The starting design was a 78-residue helical minibinder, modelled with its second and fourth helices lying against DNA-directed RNA polymerase subunit F from the DPANN group. All structures and outcomes here were computed, and none was confirmed by experiment.

Target sequence: MTIHTKQFLTLAEVKEIVDKMEDGEKNEEIKSYLKKFTKLSKKDAAKLKEELTALNNVKVREENIIKLVDIVPKDAEDVNKIFVDTSLTEEETNAILEITKKY

Starting binder sequence: QSLLEELYDLILEIAEENNFSDIEVALMYAFVNHAETASEIFEEILKEIIKEFKKNRKKFKKVEDYLYILVKVFKKFQ

Co-folded model of the target and the binder:
Amino acid sequence: MTIHTKQFLTLAEVKEIVDKMEDGEKNEEIKSYLKKFTKLSKKDAAKLKEELTALNNVKVREENIIKLVDIVPKDAEDVNKIFVDTSLTEEETNAILEITKKY
Amino acid sequence: QSLLEELYDLILEIAEENNFSDIEVALMYAFVNHAETASEIFEEILKEIIKEFKKNRKKFKKVEDYLYILVKVFKKFQ
């Protein structure tokens, strides 16, 4: 069985890639959507991703980090919605929020 | 098979048919991931995406075509 390697992209990374694609009517609609729904600049998204990765918490996987960067949670409820199958302690949740609240 | 698994299988089939790169597939995945975190009606959105991908599969050849479908579906359910 061949396993395909998933690449995980934040919306900020997606926006940068789409911005370089050939212009056209469909491309402009895609760019417009991404401009409205991408919360962080490329620079801030990359920095946030790096800081969350540095937690070195086995419960905080790459797919979770992507969602954290795209959403930039402001409270524990927002964090808990991202970790559906994983139970974070209060301390782990607060460690995430201490990082994301700076953005 | 869940709707999300069905959509991922369809994305990979479309990607193989049109020789999409790993990055082009990742763009499609990122929009699906965005829909999951942004919507209470995620399953309804998945059903509509699957429908529109299948409907347009024979005529749409570029990743931009499928990203456009994703955007249009998201706007419909706003």

On binder helix 2, L27, F31 and H34 covered a largely hydrophobic surface formed by target L11, V14, I17, Y33, L34 and F37, while E36 paired with target K67. Helix 4 set L67, V71 and F74 against target I30 and Y33. Flanking these, binder D65 and K75 formed salt bridges with target K26 and E29, respectively.

Each new design made replacements in the template, meaning the best binder so far.

## Design 1

The replacements were Y29→F, V71→F and K75→M. Binder Y29 had touched target K6, V71 had rested on target I30 and Y33, and K75 had met target E29 and Y33. Predicted binding went down against the template, which was kept.

Binder F29 still met target K6, F71 extended to target E29, and M75 lost the salt bridge. Binder F31, H34 and L67 left target L34, F37 and I30, respectively. The larger ring at 71 may have disturbed the surrounding fit, though it was not tested alone.

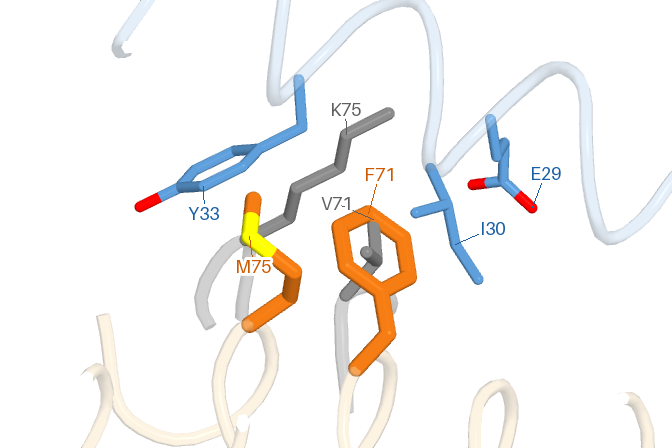
Binder V71→F and K75→M near target E29, I30 and Y33, with old side chains gray, new ones orange and target residues blue. The close-ups each come from a single predicted structure, whose polar contacts are dashed; the description keeps to bonds found in a majority of the models.

## Design 2

This design combined L27→M, V32→I and F74→I. Binder L27 had lain against target V14 and I17 and F74 against target Y33, while V32 had no regular partner. The variant's predicted affinity rose above the template's, and it became the new template.

M27 and I74 kept the same partners. Elsewhere, binder A30 reached target L9, and binder Y8 and Q78 gained hydrogen bonds to target K6 and Y33, respectively. A flexible methionine and a smaller residue at 74 may have let the helices settle better, but the credit belonged to the set.

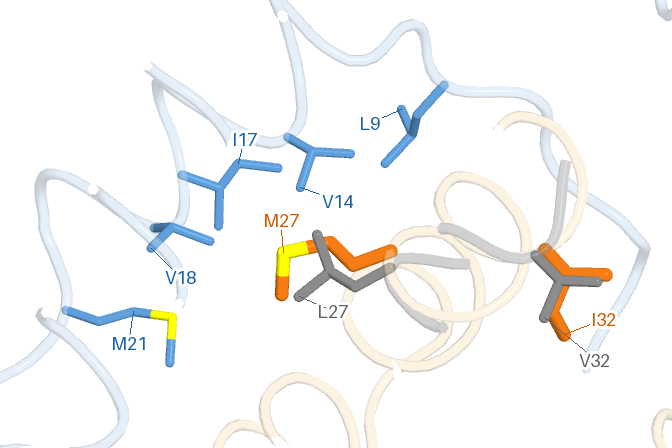
Binder L27→M and V32→I, shown with target L9, V14, I17, V18 and M21.

## Design 3

D65→L, V71→F and K75→M all fell on helix 4, where the old residues had paired with target K26, covered target I30 and Y33, and paired with target E29, respectively. Compared with the template, they were predicted to reduce affinity sharply and were dropped.

The salt bridges vanished, and neither binder F71 nor L67 held target I30. Uncharged side chains cannot replace ion pairs, and that loss probably compounded a poor fit around 71.

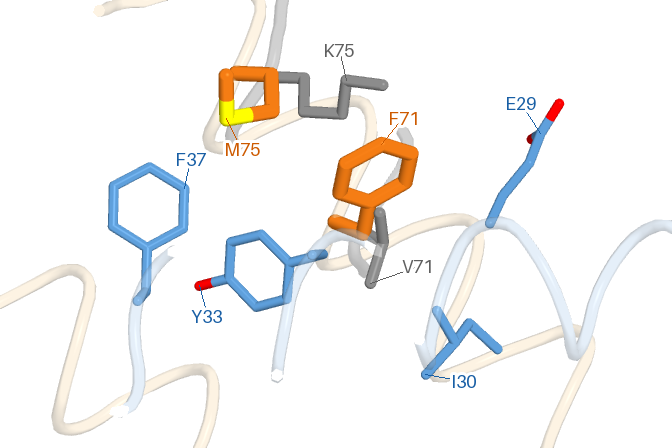
Binder V71→F and K75→M beside target E29, I30, Y33 and F37.

## Design 4

Next came Y8→E, F20→L and F60→P. Binder Y8 had hydrogen-bonded to target K6, while the loop residues F20 and F60 had only grazed target H4 and K26. Modelling suggested no real effect on recognition of the target, so the template stayed.

Binder E8 formed a salt bridge with target K6, and neither new loop residue held a contact. One polar interaction had apparently stood in for another.

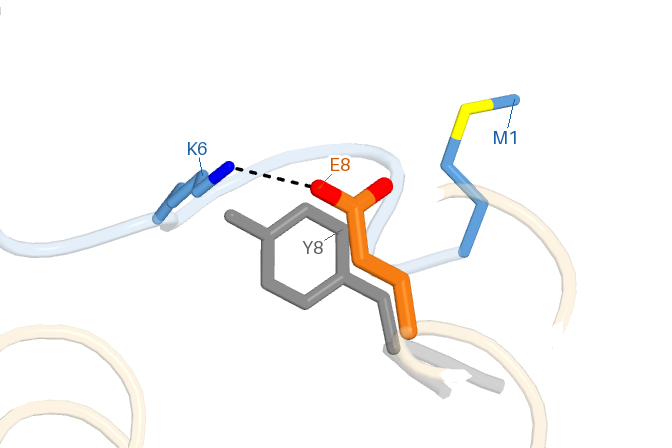
Binder Y8→E with target M1 and K6.

## Design 5

Here the replacements were A15→I, S21→K and E36→D. Binder A15 and S21 had brushed target H4, and E36 had paired with target K67. The prediction amounted to no change from the template, which was retained.

Binder D36 kept the salt bridge, suggesting that the flexible lysine could accommodate a shorter acid. I15 and K21 found no lasting partners.

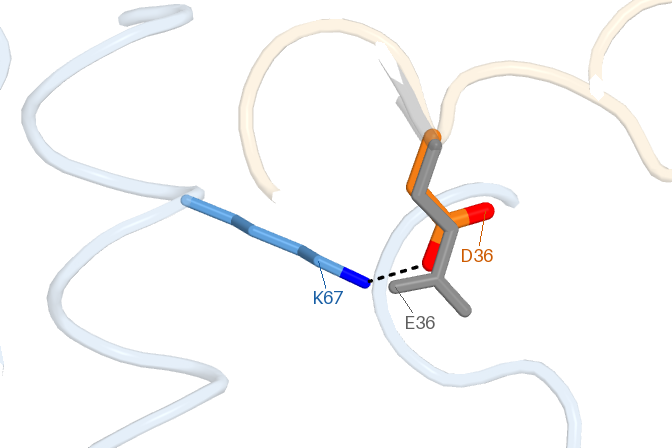
Binder E36→D next to target K67.

## Design 6

This design carried V25→S, M27→V and I74→W. Binder V25 had contacted target H4, M27 target V14 and I17, and I74 target Y33. The variant was expected to bind far less avidly than the template and was set aside.

S25 lost its contact, V27 kept its partners, and W74 spread onto target F37. Binder H34 and K75 no longer nestled against target Y33. Tryptophan may have crowded that tyrosine, while the short valine may have filled methionine's space poorly.

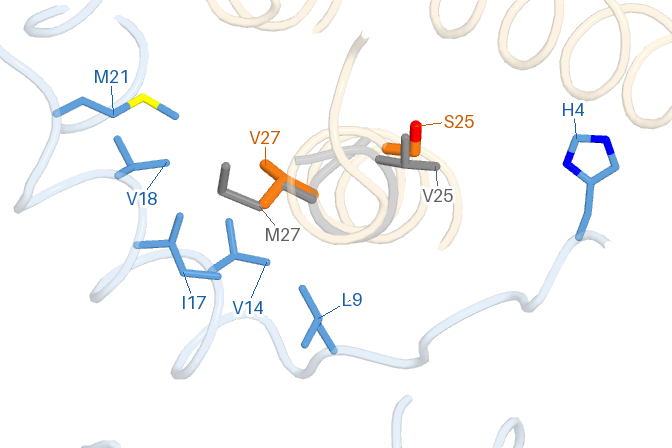
Binder M27→V and V25→S with target H4, L9, V14, I17, V18 and M21.

## Design 7

E16→I, N33→F and E64→A came together. Binder E16 had skimmed target T2, N33 had skimmed target F8 and K67, and E64 had leaned on target M21. Computed binding was flat against the template, which remained in place.

Binder F33 lay across target F8, E63, I66 and K67, and I16 met target M1, but A64 made only faint contacts and Y8 lost its hydrogen bond. Gains and losses may have cancelled.

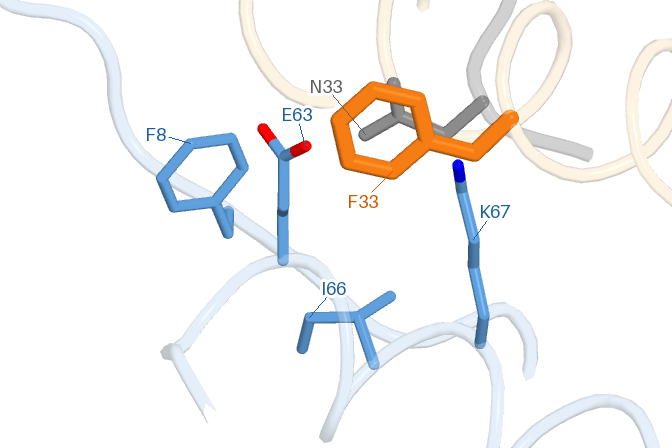
Binder N33→F among target F8, E63, I66 and K67.

## Design 8

The replacements were L12→V, I23→V and V63→Y. Binder L12 had rested on target H4, I23 had lightly met target Q7, L9 and I17, and V63 had just reached target M21. Predicted affinity stayed about level, and the template was unchanged.

V12 and V23 behaved like their predecessors, while binder Y63 settled against target M21. That added contact was probably too peripheral to matter.

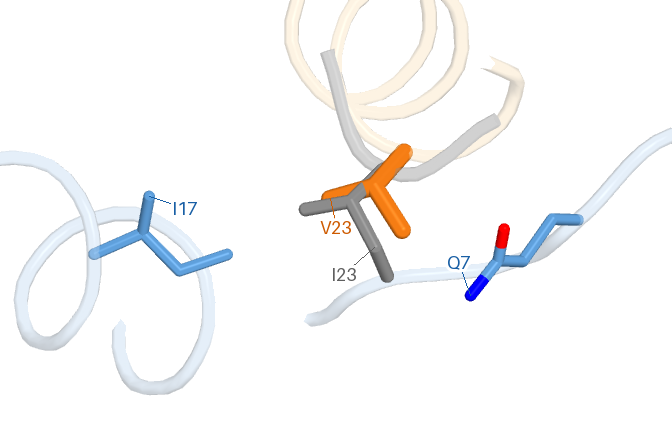
Binder I23→V near target Q7 and I17.

## Design 9

This design joined I23→E, T37→V and K75→N. Binder I23 had been marginal, T37 had touched target K67 and I71, and K75 had paired with target E29. The set was predicted to preserve the template's affinity and was not carried forward.

Binder E23 met target I17, and V37 additionally reached target I82, but N75 gave up the salt bridge. Valine has a methyl where threonine has a hydroxyl, which plausibly suited the target's isoleucines, although losses elsewhere may have hidden any benefit.

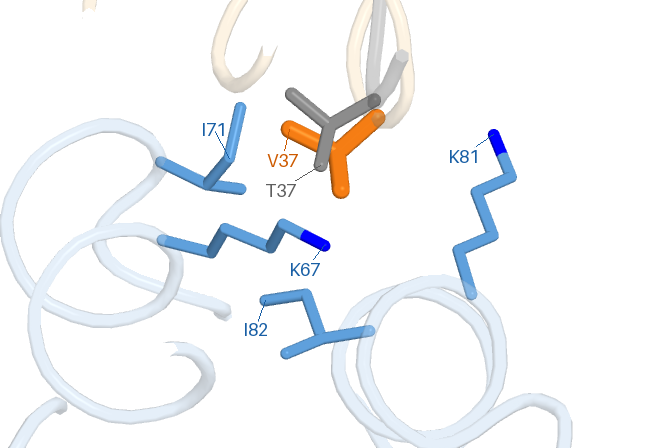
Binder T37→V with target K67, I71, K81 and I82.

## Design 10

T37→D, D65→N and K72→S altered binder residues that had, in turn, touched target K67 and I71, paired with target K26, and grazed target E29. Modelling suggested that recognition was essentially unaffected, and the template stood.

D37 and N65 kept only slight contact and S72 had no stable partner, but binder N33 gained hydrogen bonding to target K67. This may have offset the lost salt bridge.

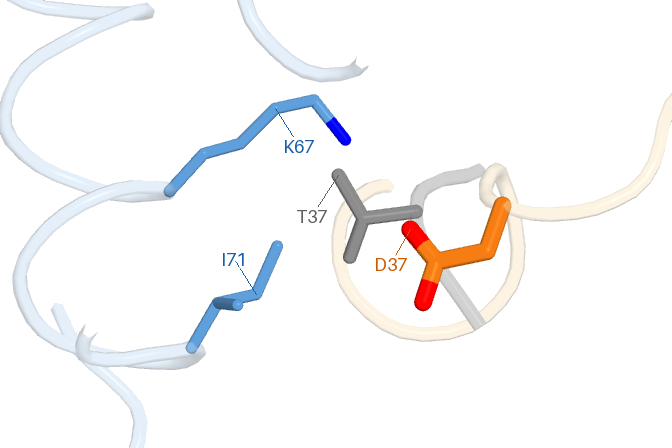
Binder T37→D beside target K67 and I71.

## Design 11

Next were M27→F, A30→I and V63→F. Binder M27 had sat against target V14 and I17, A30 against target L9, and V63 at the edge of target M21. The prediction was a large regression from the template, and the design was discarded.

The binder could not be placed reliably, so no new contacts could be read. Enlarging both 27 and 30, about a helical turn apart, may have left helix 2 too bulky to seat.

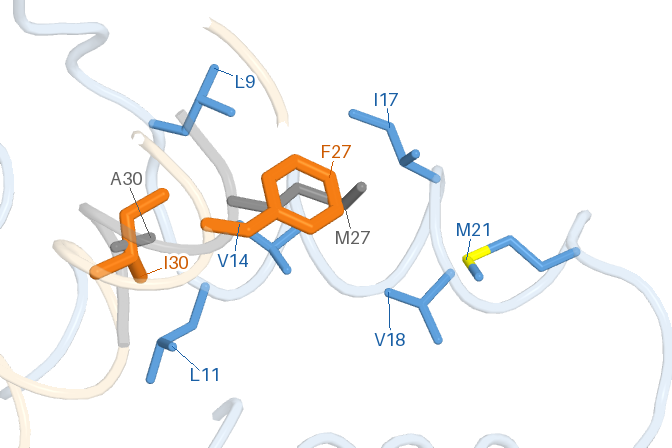
Binder M27→F and A30→I with target L9, L11, V14, I17, V18 and M21.

## Design 12

This design made E16→M, I23→V and K62→R. Binder E16 had brushed target T2, I23 had brushed target Q7, L9 and I17, and K62 had no consistent partner. The variant was expected to bind about as well as the template, which was kept.

V23 remained marginal, and M16 and R62 did not engage the target. These side chains probably contributed little before or after.

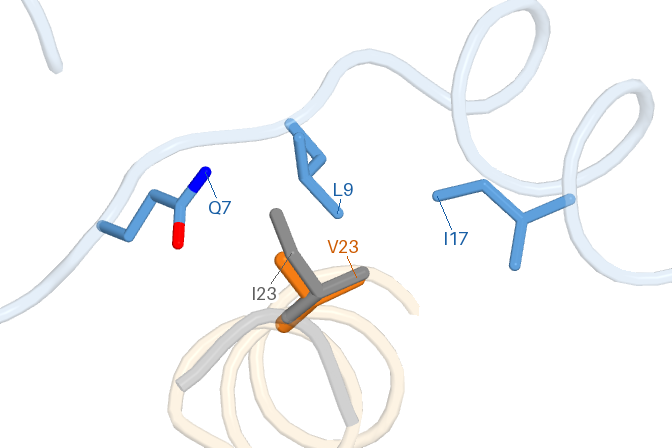
Binder I23→V alongside target Q7, L9 and I17.

## Design 13

The replacements were M27→I, E64→G and D65→S. Binder M27 had contacted target V14 and I17, E64 target M21, and D65 target K26. Predicted binding fell against the template, so none was adopted.

I27 kept the same partners, but G64 and S65 hardly reached the target, and the salt bridge disappeared. Designs 7 and 10 had tolerated changes at 64 and 65 separately, so the cost may have come from weakening both, or from glycine's tendency to loosen a helix.

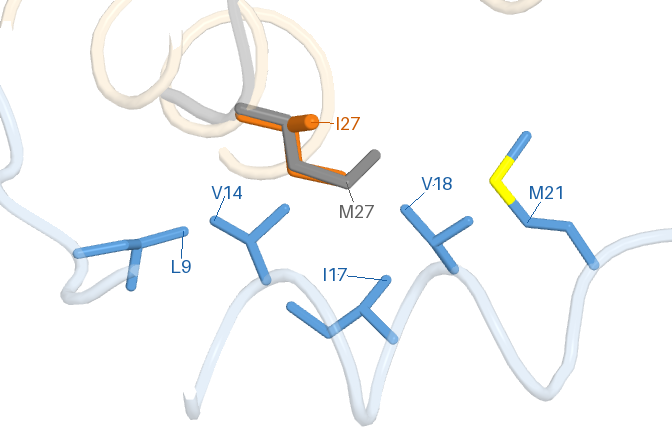
Binder M27→I among target L9, V14, I17, V18 and M21.

## Design 14

M27→I returned, now with Y29→F and K75→D. The old binder residues had met target V14 and I17, target K6, and target E29 and Y33, respectively. The variant's computed affinity stayed roughly level, leaving the template in place.

I27 and F29 preserved their contacts, while binder D75 still touched target Y33 without the salt bridge. Isoleucine at 27 thus seemed acceptable, pointing toward the helix 4 replacements as the trouble in design 13.

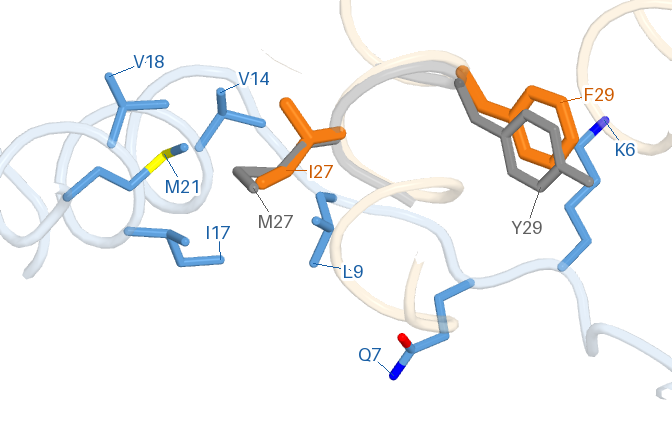
Binder M27→I and Y29→F with target K6, Q7, L9, V14, I17, V18 and M21.

## Design 15

This design combined Y8→Q, F20→D and K75→L. Binder Y8 had hydrogen-bonded to target K6, F20 had grazed target H4, and K75 had engaged target E29 and Y33. Compared with the template, the set was predicted to preserve affinity, and it was not adopted.

Binder Q8 hydrogen-bonded to the backbone of target T2 and H4, D20 had no steady partner, and L75 kept only target Y33. The charge at 75 again looked dispensable, casting more suspicion on V71→F in designs 1 and 3.

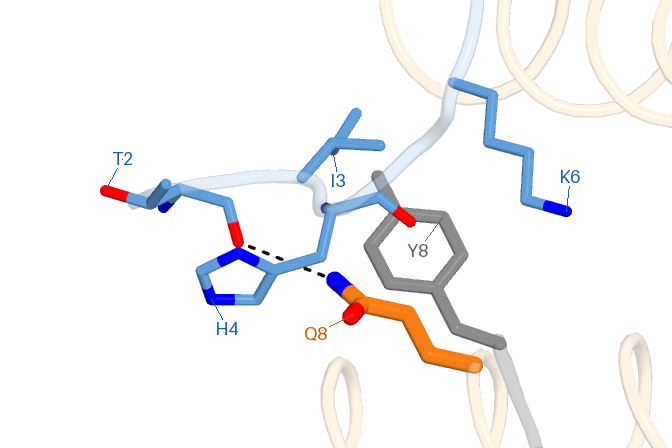
Binder Y8→Q near target T2, I3, H4 and K6.

## Design 16

L12→M, A30→K and E36→Y changed binder residues that had touched target H4, touched target L9 and paired with target K67, respectively. Modelling suggested that they greatly hindered recognition, and the template was retained.

Binder K30 contacted target L9, T10, L11 and V14 and formed a salt bridge with target D70. However, M12 and Y36 disengaged, and binder H34 and T37 left target L11 and I71. Burying a long, charged side chain among hydrophobic residues may have cost more than its contacts repaid, on top of the ion pair lost at 36.

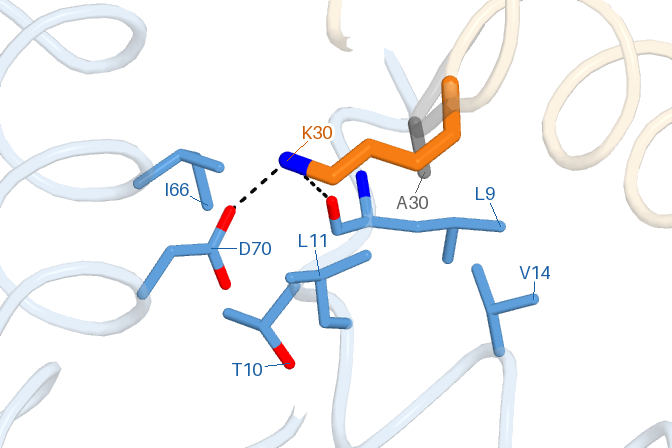
Binder A30→K amid target L9, T10, L11, V14, I66 and D70.

## Design 17

The replacements were T37→V, I41→R and I74→M. Binder T37 had lain against target K67 and I71 and I74 against target Y33, while the loop residue I41 had no regular partner. The prediction was an improvement on the template, and all three were carried forward.

Binder V37 again reached target I82, M74 stayed on target Y33, and R41 made no lasting contact. Binder N33, H34 and E64 gained target I66, D70 and K26, respectively, although hydrogen bonds to target Y33 were lost. Better hydrophobic fit was a plausible reason, but T37→V had brought no net gain in design 9, so it could not take sole credit.

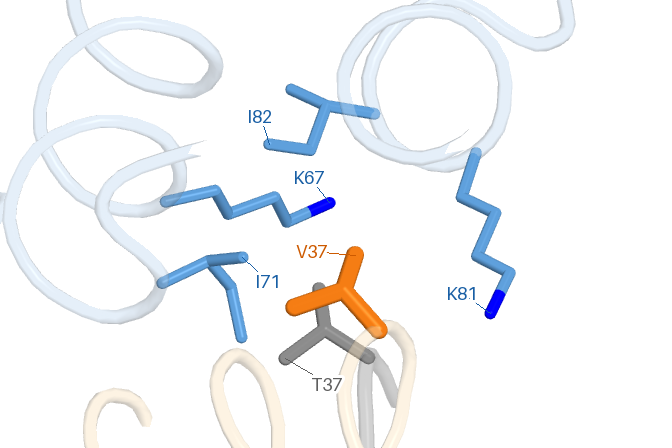
Binder T37→V beside target K67, I71, K81 and I82.

## What the predictions favored

Design 17 was the best overall, differing from the start by L27→M, V32→I, T37→V, I41→R and F74→M. Its interface was modelled with confidence.

Final binder sequence: QSLLEELYDLILEIAEENNFSDIEVAMMYAFINHAEVASERFEEILKEIIKEFKKNRKKFKKVEDYLYILVKVMKKFQ

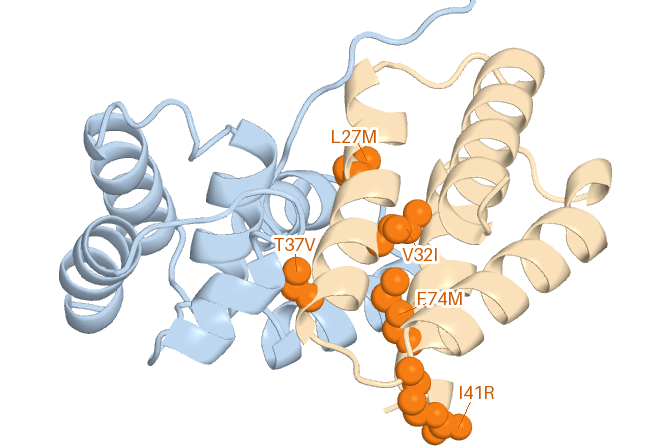
The whole final complex, with the target pale blue, the binder pale orange and side chains that differ from the start as orange spheres.

The predictions favored closely fitted hydrophobic side chains along binder helices 2 and 4. On helix 2, that meant small alanines at 26 and 30 against target L9, a medium aliphatic residue such as methionine at 27 against target V14 and I17, and valine at 37 toward target I71 and I82. Binder F31 and H34 sat centrally but were never varied. On helix 4, it meant valine at 71 and methionine or isoleucine at 74 around target Y33, alongside the unchanged binder L67 and Y68.

At the rim, the favored designs kept acids at binder 36 and 65, facing target K67 and K26, although asparagine at 65 was tolerated once. Binder 75 accepted several chemistries, and changes in helix 1 showed no predicted benefit.

Because replacements always came in groups, the warnings are inferences. The predictions argued against large residues at binder 30, aromatic rings at 27 or 71, tryptophan at 74, losing the acid at 36, and trimming 64 and 65 together.